# Edits to a minibinder against a winged helix-turn-helix domain

A loop tryptophan was the most distinctive residue of the site studied here, on a winged helix-turn-helix domain-containing protein from Hyphomicrobiales. Structures and binding outcomes were all computed, and none came from experiment.

Target sequence: MSNPRVAVDLPTNTVRIGEMSVQTTPTVAELIHCLAADAPQPVALDLLIARLAGWRKPMEAVTLRSHITAARKTIGPLGAEIVNIRAKGWYLKVPA

Starting binder, 82 residues: DDEEIREEIREFLREFKDPSELEEDLRKVGFEGKNEKLSREFIRYLPEFKRNPEISERELRRLRDYIGIFLYYRREYRKRQQ

This is the structural model for those sequences.
């Protein structure tokens, strides 16, 4: 199930890992929230786009990858990683 | 919330006169073979939702995910046409 060390508060766009937290953009917070909900199961590209873009404005794959890069920069200082599994997608890896 | 998701699904369904139009679009955008399970779940849930939208919150969110994925593939298909 969900890792108790990870919390994402979407109203404040705040990501908490253990005792540390960081505020970020709405899209990056939603991305991390989506990965955290399924971790350690990877979330595929098409599903990430579906969840982040909603139905009104489709998101390009290159834009999603930009958000992955931004998310890595956001949570790297907290000791977390976003791991790419080829052909499966991405999962959130948090420190033990 | 649940009711907002239900309204989004209803809006999506207004695009199609009947289930056969949706089935044709699923085939056209390349759900065949690679997305067979997704296509079957789509076809299973949409008629039940249209007739009786009292499906569980979990099933409702899965249906929303499937529609989002379909819209992504439809967009990719349209790019390849021109």
């Amino acid at each position: 199930m969900s890792n108790p060390r990870v919390a994402v508060d979407l109203p404040t766009n705040t990501v908490r890992i253990g005792e540390m937290s960081v505020q970020t953009t709405p899209t990056v917070a939603e991305l991390i929230h989506c990965l955290a909900a399924d971790a350690p199961q990877p979330v595929a590209l098409d599903l990430l786009i579906a969840r982040l873009a909603g139905w009104r404005k489709p998101m390009e794959a290159v834009t999603l990858r930009s958000h992955i890069t931004a998310a890595r920069k956001t949570i790297g200082p907290l000791g977390a990683e976003i791991v790419n599994i080829r052909a499966k997608g991405w999962y959130l890896k948090v420190p033990a | 919330d649940d009711e907002e998701i239900r309204e989004e699904i209803r809006e999506f369904l207004r695009e199609f006169k009947d289930p056969s139009e949706l089935e044709e679009d699923l085939r056209k955008v390349g759900f065949e073979g690679k997305n067979e399970k997704l296509s079957r779940e789509f076809i299973r849930y949409l008629p039940e939702f249209k007739r009786n939208p009292e499906i569980s919150e979990r099933e409702l969110r899965r249906l929303r995910d499937y529609i989002g994925i379909f819209l992504y593939y439809r967009r990719e298909y349209r790019k390849r046409q021109q």

The binder's first and fourth helices met at that tryptophan, target Trp55. The fourth also lay against a target helix bearing Asp46, Leu47 and Arg51, and reached target Glu60 in the loop. Every edit was made in the binder, on the running best, which was initially the starting design.

## Glutamate 8 to isoleucine and tyrosine 73 to glutamate

Glu8 packed on target Trp55, while Tyr73 lay against target Asp46 and hydrogen-bonded to it. For this binder, the pair was predicted to be binding-neutral and was not kept. Ile8 made no steady contact, Glu73 brought a like charge near Asp46, and binder Arg64 left Trp55. These contact changes did not explain the even result.

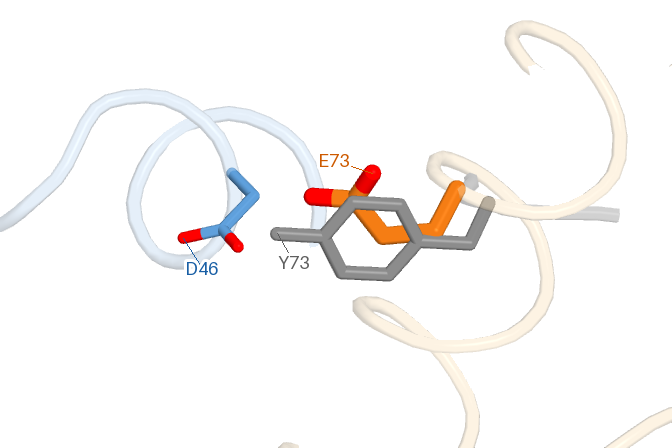
Tyrosine 73 to glutamate beside target Asp46, with the old side chain gray, the new one orange and target residues blue. Dashes in these pictures mark polar contacts in a single prediction; the text goes by what most predictions agree on, which may be fewer bonds.

## Glutamate 8 to lysine

This edit reversed the charge of a residue resting on target Trp55. The change greatly decreased predicted affinity, and no reliable binding arrangement emerged. A positive charge may have been unwelcome so near target Arg56.

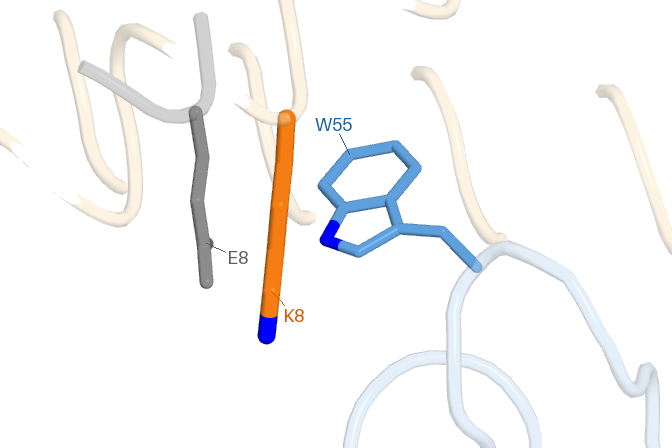
Glutamate 8 to lysine, with target Trp55.

## Arginine 64 to lysine and isoleucine 69 to valine

Arg64 lay against target Trp55, and Ile69 against target Asp46 and Leu47. In this mutant, modelled recognition of the target about equalled that of the running best, which stayed in place. Lys64 packed on Trp55 and added a backbone hydrogen bond with it, while Val69 kept isoleucine's partners. Both edits conserved side-chain chemistry, which probably explained the tolerance.

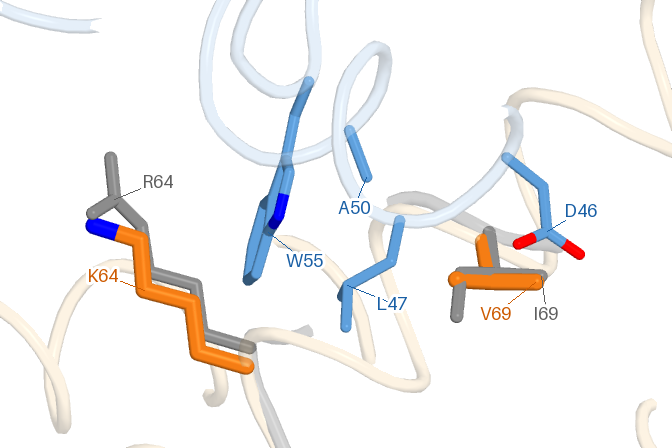
Isoleucine 69 to valine and arginine 64 to lysine, with target Asp46, Leu47, Ala50 and Trp55.

## Isoleucine 69 to threonine and leucine 71 to histidine

Ile69 covered target Asp46 and Leu47, and Leu71 touched target Trp55. The mutant looked like a large step backward in predicted binding, with no dependable docking. Both edits put polar groups at greasy contacts, where shedding water was probably costly, but their effects could not be separated.

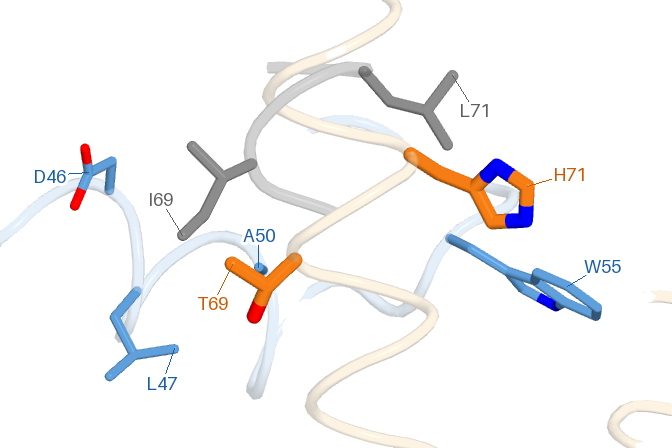
Isoleucine 69 to threonine and leucine 71 to histidine, with target Asp46, Leu47, Ala50 and Trp55.

## Leucine 71 to phenylalanine

Leu71 was part of the hydrophobic surface meeting target Trp55. Replacing it was computed to make little difference to binding, and leucine was retained. Phe71 still packed on the tryptophan, and binder Glu15 gained a salt bridge to target Arg56. The position apparently accepted a larger nonpolar group without profiting from it.

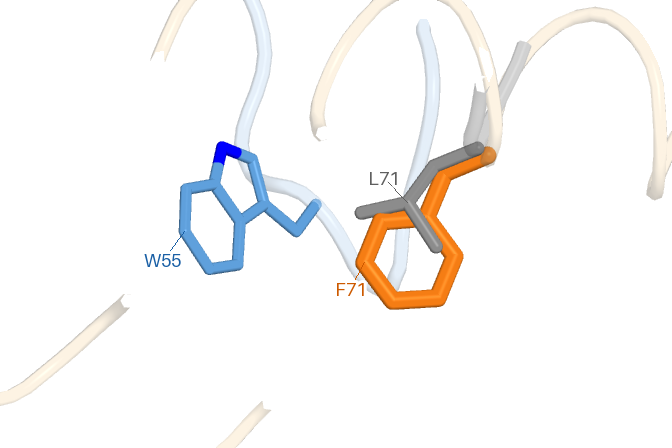
Leucine 71 to phenylalanine, with target Trp55.

## Glutamate 8 to aspartate and arginine 64 to tyrosine

Both original side chains leaned on target Trp55. Together the edits decreased the binder's expected affinity. Asp8 and Tyr64 each still touched the tryptophan, so the contacts offered no clear explanation.

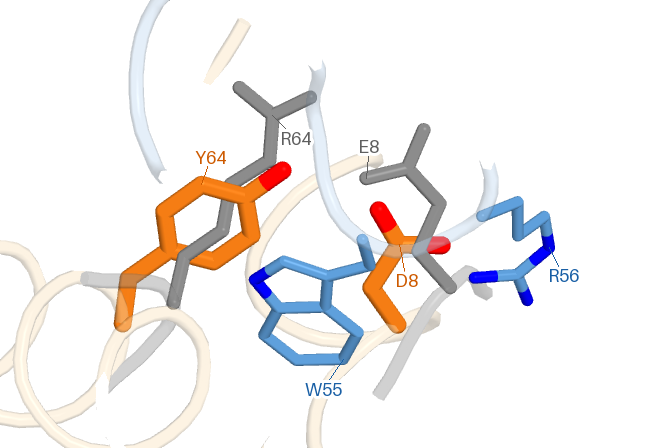
Glutamate 8 to aspartate and arginine 64 to tyrosine, with target Trp55 and Arg56.

## Glutamate 8 to methionine and isoleucine 69 to valine

Glu8 bordered target Trp55, while Ile69 met target Asp46 and Leu47. Predicted recognition was far poorer than in the running best, and the binder could not be placed with confidence. Val69 had been tolerated alongside Lys64, so suspicion fell on Met8 or the combination. Lost charge alone seemed insufficient, since Ile8 had also been tolerated.

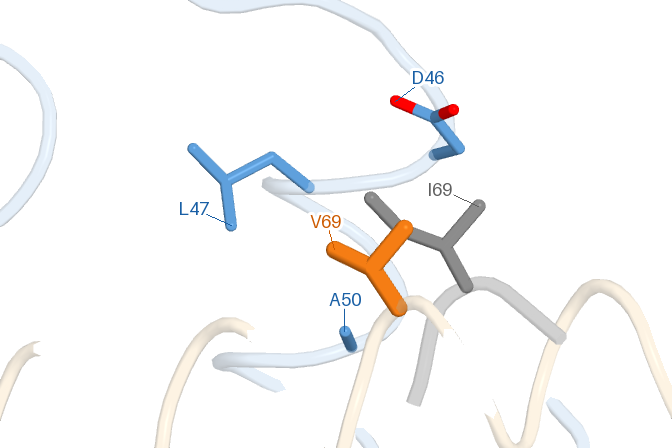
Isoleucine 69 to valine, with target Asp46, Leu47 and Ala50.

## Arginine 75 to lysine and lysine 79 to leucine

Arg75 and Lys79 both formed salt bridges with target Glu60, and Arg75 also rested on target Pro58. This mutant appeared to be a major setback for modelled binding, leaving the complex uncertain. Leucine cannot form a salt bridge and lysine lacks arginine's broad hydrogen-bonding group, so the pair probably loosened the hold on the loop.

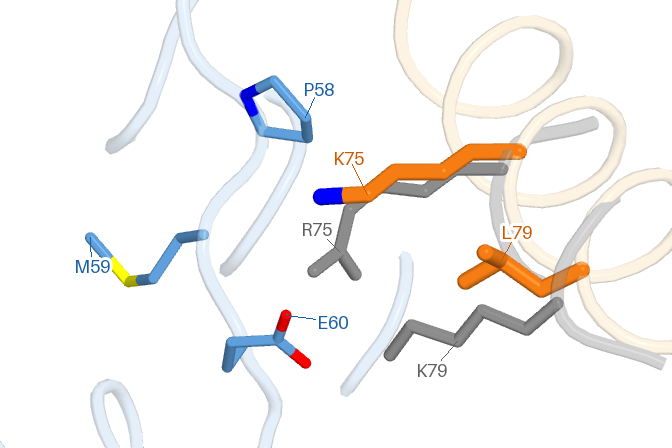
Arginine 75 to lysine and lysine 79 to leucine, overlaid on the earlier design's pose, with target Pro58, Met59 and Glu60.

## Isoleucine 67 to phenylalanine and glycine 68 to valine

Ile67 packed against target Trp55, and Gly68 just grazed target Ala50 and Trp55. The edits were predicted to hinder binding severely, and no trustworthy arrangement was found. Glycine lets a helix approach its partner closely, so added bulk at either or both positions may have forced the surfaces apart.

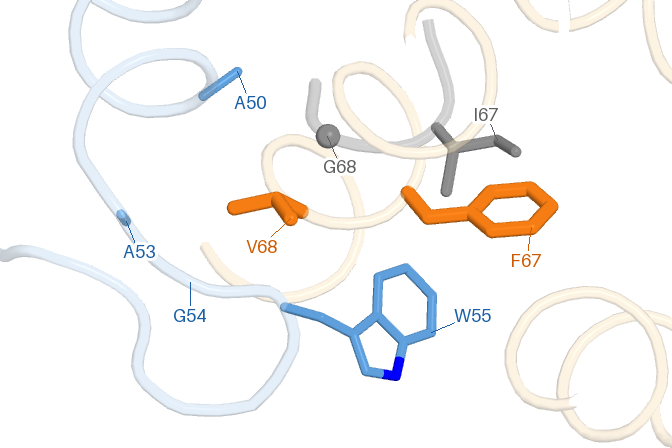
Glycine 68 to valine and isoleucine 67 to phenylalanine, with target Ala50, Ala53, Gly54 and Trp55.

## Isoleucine 9 to valine and glutamate 24 to arginine

Ile9 touched target Trp55, whereas Glu24, in the second helix, had no steady partner on the target. The changes left computed affinity about the same and were not adopted. Val9 only brushed Trp55, binder Phe12 lost its packing there, and Arg24 made no lasting contact. Some first-helix packing thus seemed dispensable.

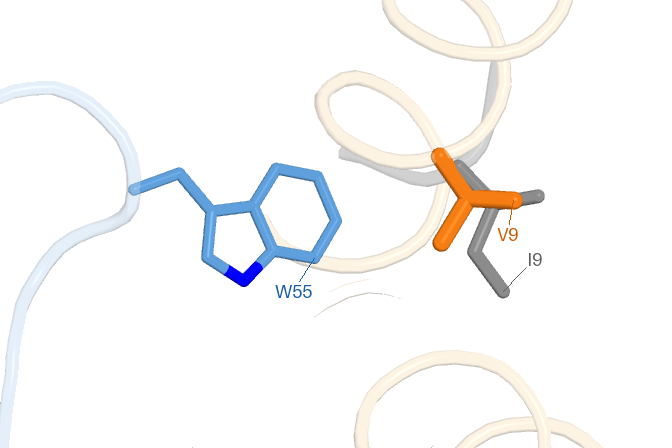
Isoleucine 9 to valine, with target Trp55.

## Glycine 68 to tryptophan and tyrosine 72 to valine

Gly68 sat lightly against target Ala50 and Trp55, while Tyr72 spanned target Leu45, Asp46 and Ile49. Modelled recognition fell far below that of the running best, with no credible docking. Tryptophan may have crowded the close approach at position 68, and valine was probably too short to replace the tyrosine ring. Either could have sufficed.

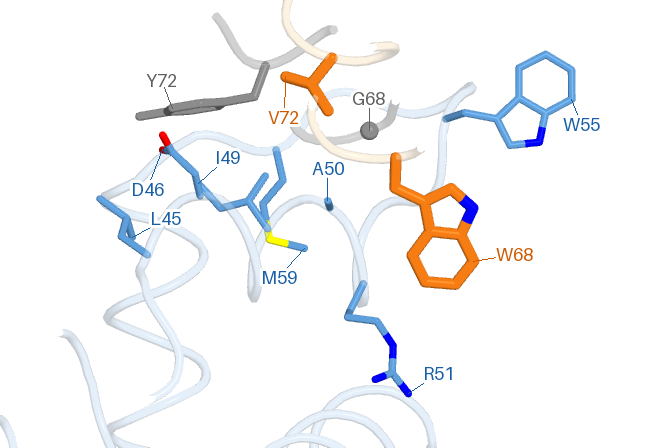
Tyrosine 72 to valine and glycine 68 to tryptophan, with target Leu45, Asp46, Ile49, Ala50, Arg51, Trp55 and Met59.

## Glutamate 8 to asparagine and arginine 64 to lysine

Glu8 and Arg64 both contacted target Trp55. The mutant looked like an improvement in predicted binding and became the running best. Asn8 packed on the tryptophan, Lys64 only skimmed it, and binder Phe12 lost its packing there, so added contact did not explain the gain. Lys64 had earlier brought no benefit alongside Val69, hinting at a role for the short, neutral Asn8, though neither edit was isolated.

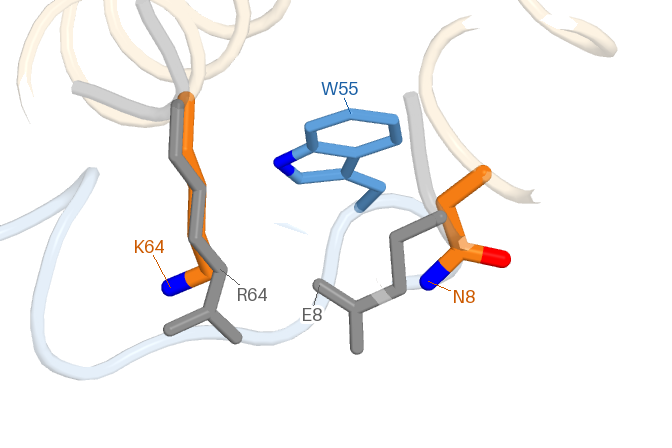
Glutamate 8 to asparagine and arginine 64 to lysine, with target Trp55.

## Lysine 64 to phenylalanine and glutamate 76 to glutamine

Lys64 made slight contact with target Trp55, and Glu76 sat near the like charge of target Glu60. For this binder, the edits were expected to hinder binding. Phe64 nevertheless packed on Trp55 and formed a backbone hydrogen bond with it, while Gln76 removed the charge conflict and grazed Glu60. The contacts left the loss unexplained, although the Tyr64 mutant had also declined, suggesting that a ring suited this position poorly.

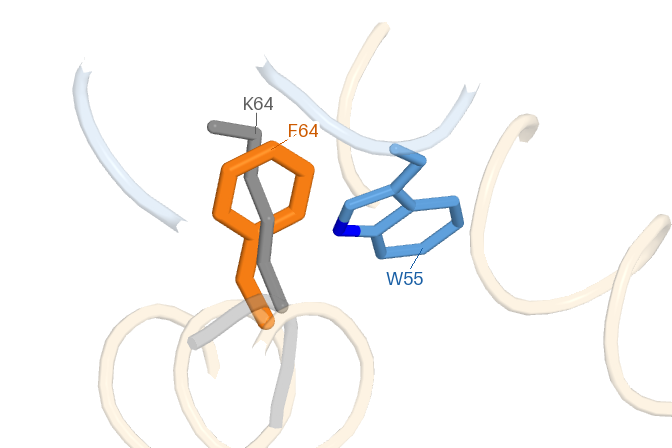
Lysine 64 to phenylalanine, with target Trp55.

## Aspartate 65 to serine and glutamate 76 to asparagine

Asp65 packed on target Leu47 and Arg51 and formed a salt bridge with the latter, while Glu76 neighboured target Glu60. The changes sharply decreased predicted affinity, and the binder's placement became unreliable. Losing the salt bridge was a plausible cause, but both mutants that neutralized Glu76 had now declined, so that edit could also have contributed.

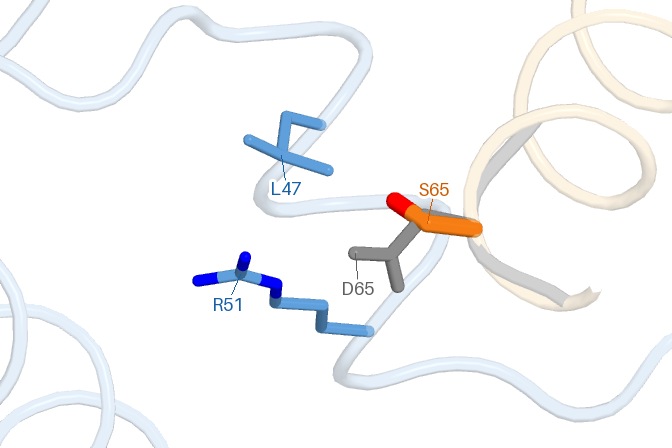
Aspartate 65 to serine, overlaid on the earlier design's pose, with target Leu47 and Arg51.

## Lysine 64 to arginine and isoleucine 69 to threonine

Lys64 brushed target Trp55, and Ile69 rested on target Asp46 and Leu47. Computed recognition was much poorer than in the running best, and no convincing complex formed. Arginine merely restored the starting residue, whereas threonine had already appeared in another steep decline. A hydroxyl beside Leu47 was therefore the likelier problem.

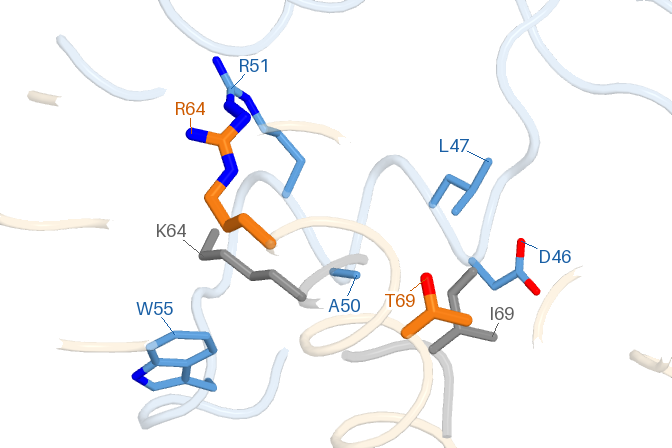
Isoleucine 69 to threonine and lysine 64 to arginine, with target Asp46, Leu47, Ala50, Arg51 and Trp55.

## Isoleucine 69 to methionine and tyrosine 73 to histidine

Ile69 packed on target Asp46 and Leu47, and Tyr73 both touched and hydrogen-bonded to Asp46. The mutant appeared to be a step forward in modelled binding, and both edits were carried on. Met69 and His73 preserved all these contacts. Flexible, nonpolar methionine may have fitted Leu47 better, or the compact histidine may have met the carboxylate more comfortably, but neither was tested alone.

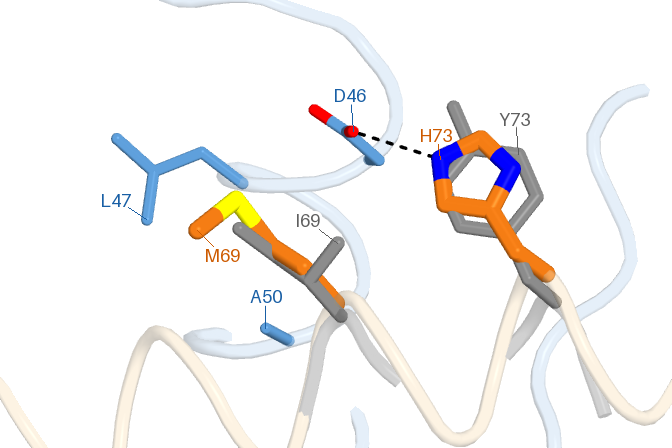
Isoleucine 69 to methionine and tyrosine 73 to histidine, with target Asp46, Leu47 and Ala50.

## Glutamate 36 to proline

Glu36, at the start of the third helix, had no steady contact with the target. The edit was predicted to help binding and was kept. Pro36 made no steady contact either, but the adjacent binder loop residue Asn35 gained a hydrogen bond to target Asp46. Proline restricts the backbone and may have held its neighbour in position.

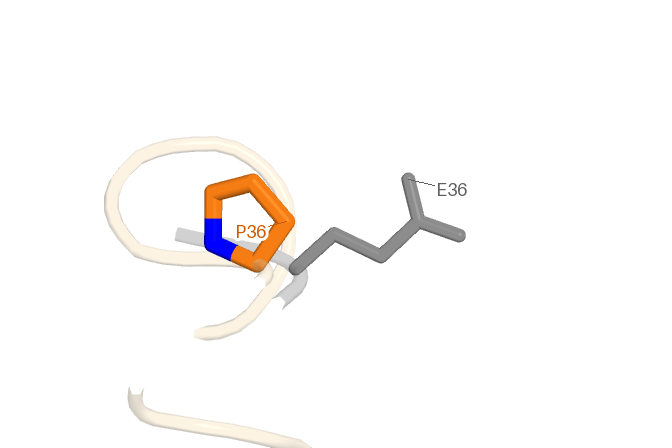
Glutamate 36 to proline, with no target residue near enough to be drawn.

## The final design

The best design overall carried Asn8, Pro36, Lys64, Met69 and His73. Its predicted binding was far better than that of the start, and its interface was modelled with confidence.

Final sequence: DDEEIRENIREFLREFKDPSELEEDLRKVGFEGKNPKLSREFIRYLPEFKRNPEISERELRRLKDYIGMFLYHRREYRKRQQ

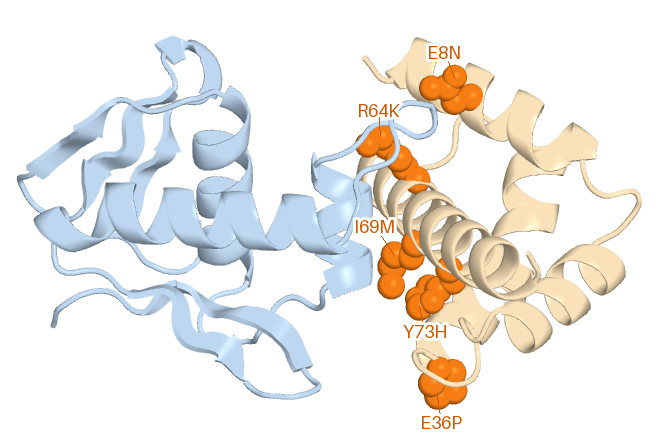
The final complex, with the target pale blue, the binder pale orange and side chains differing from the start as orange spheres.

## What the predictions favored

Around target Trp55, the predictions favored nonpolar packing from binder Ile9, Ile67 and Leu71, flanked by Asn8 and Lys64. Valine at 9 and phenylalanine at 71 were tolerated. In the final model, binder Asn8 also hydrogen-bonded to target Arg56, and binder Glu11 formed a salt bridge with it.

Along the target helix, they favored glycine at binder position 68, a nonpolar residue such as methionine at 69, and the broad Tyr72 ring across target Leu45, Asp46 and Ile49. Hydrogen-bonding side chains at binder positions 35 and 73 met Asp46, with Pro36 apparently supporting the former, and the acidic binder Asp65 paired with target Arg51. At the loop, long basic residues were preferred: binder Arg75 finally rested on target Pro58 and hydrogen-bonded to the Met59 backbone, while binder Lys79 paired with target Glu60.

The clearest edit to avoid was lysine at position 8. Paired edits also cautioned against methionine at 8, aromatic rings at 64, bulk at 67 and 68, threonine at 69, histidine at 71, a small residue at 72, and removing the charges at 65, 76 or 79.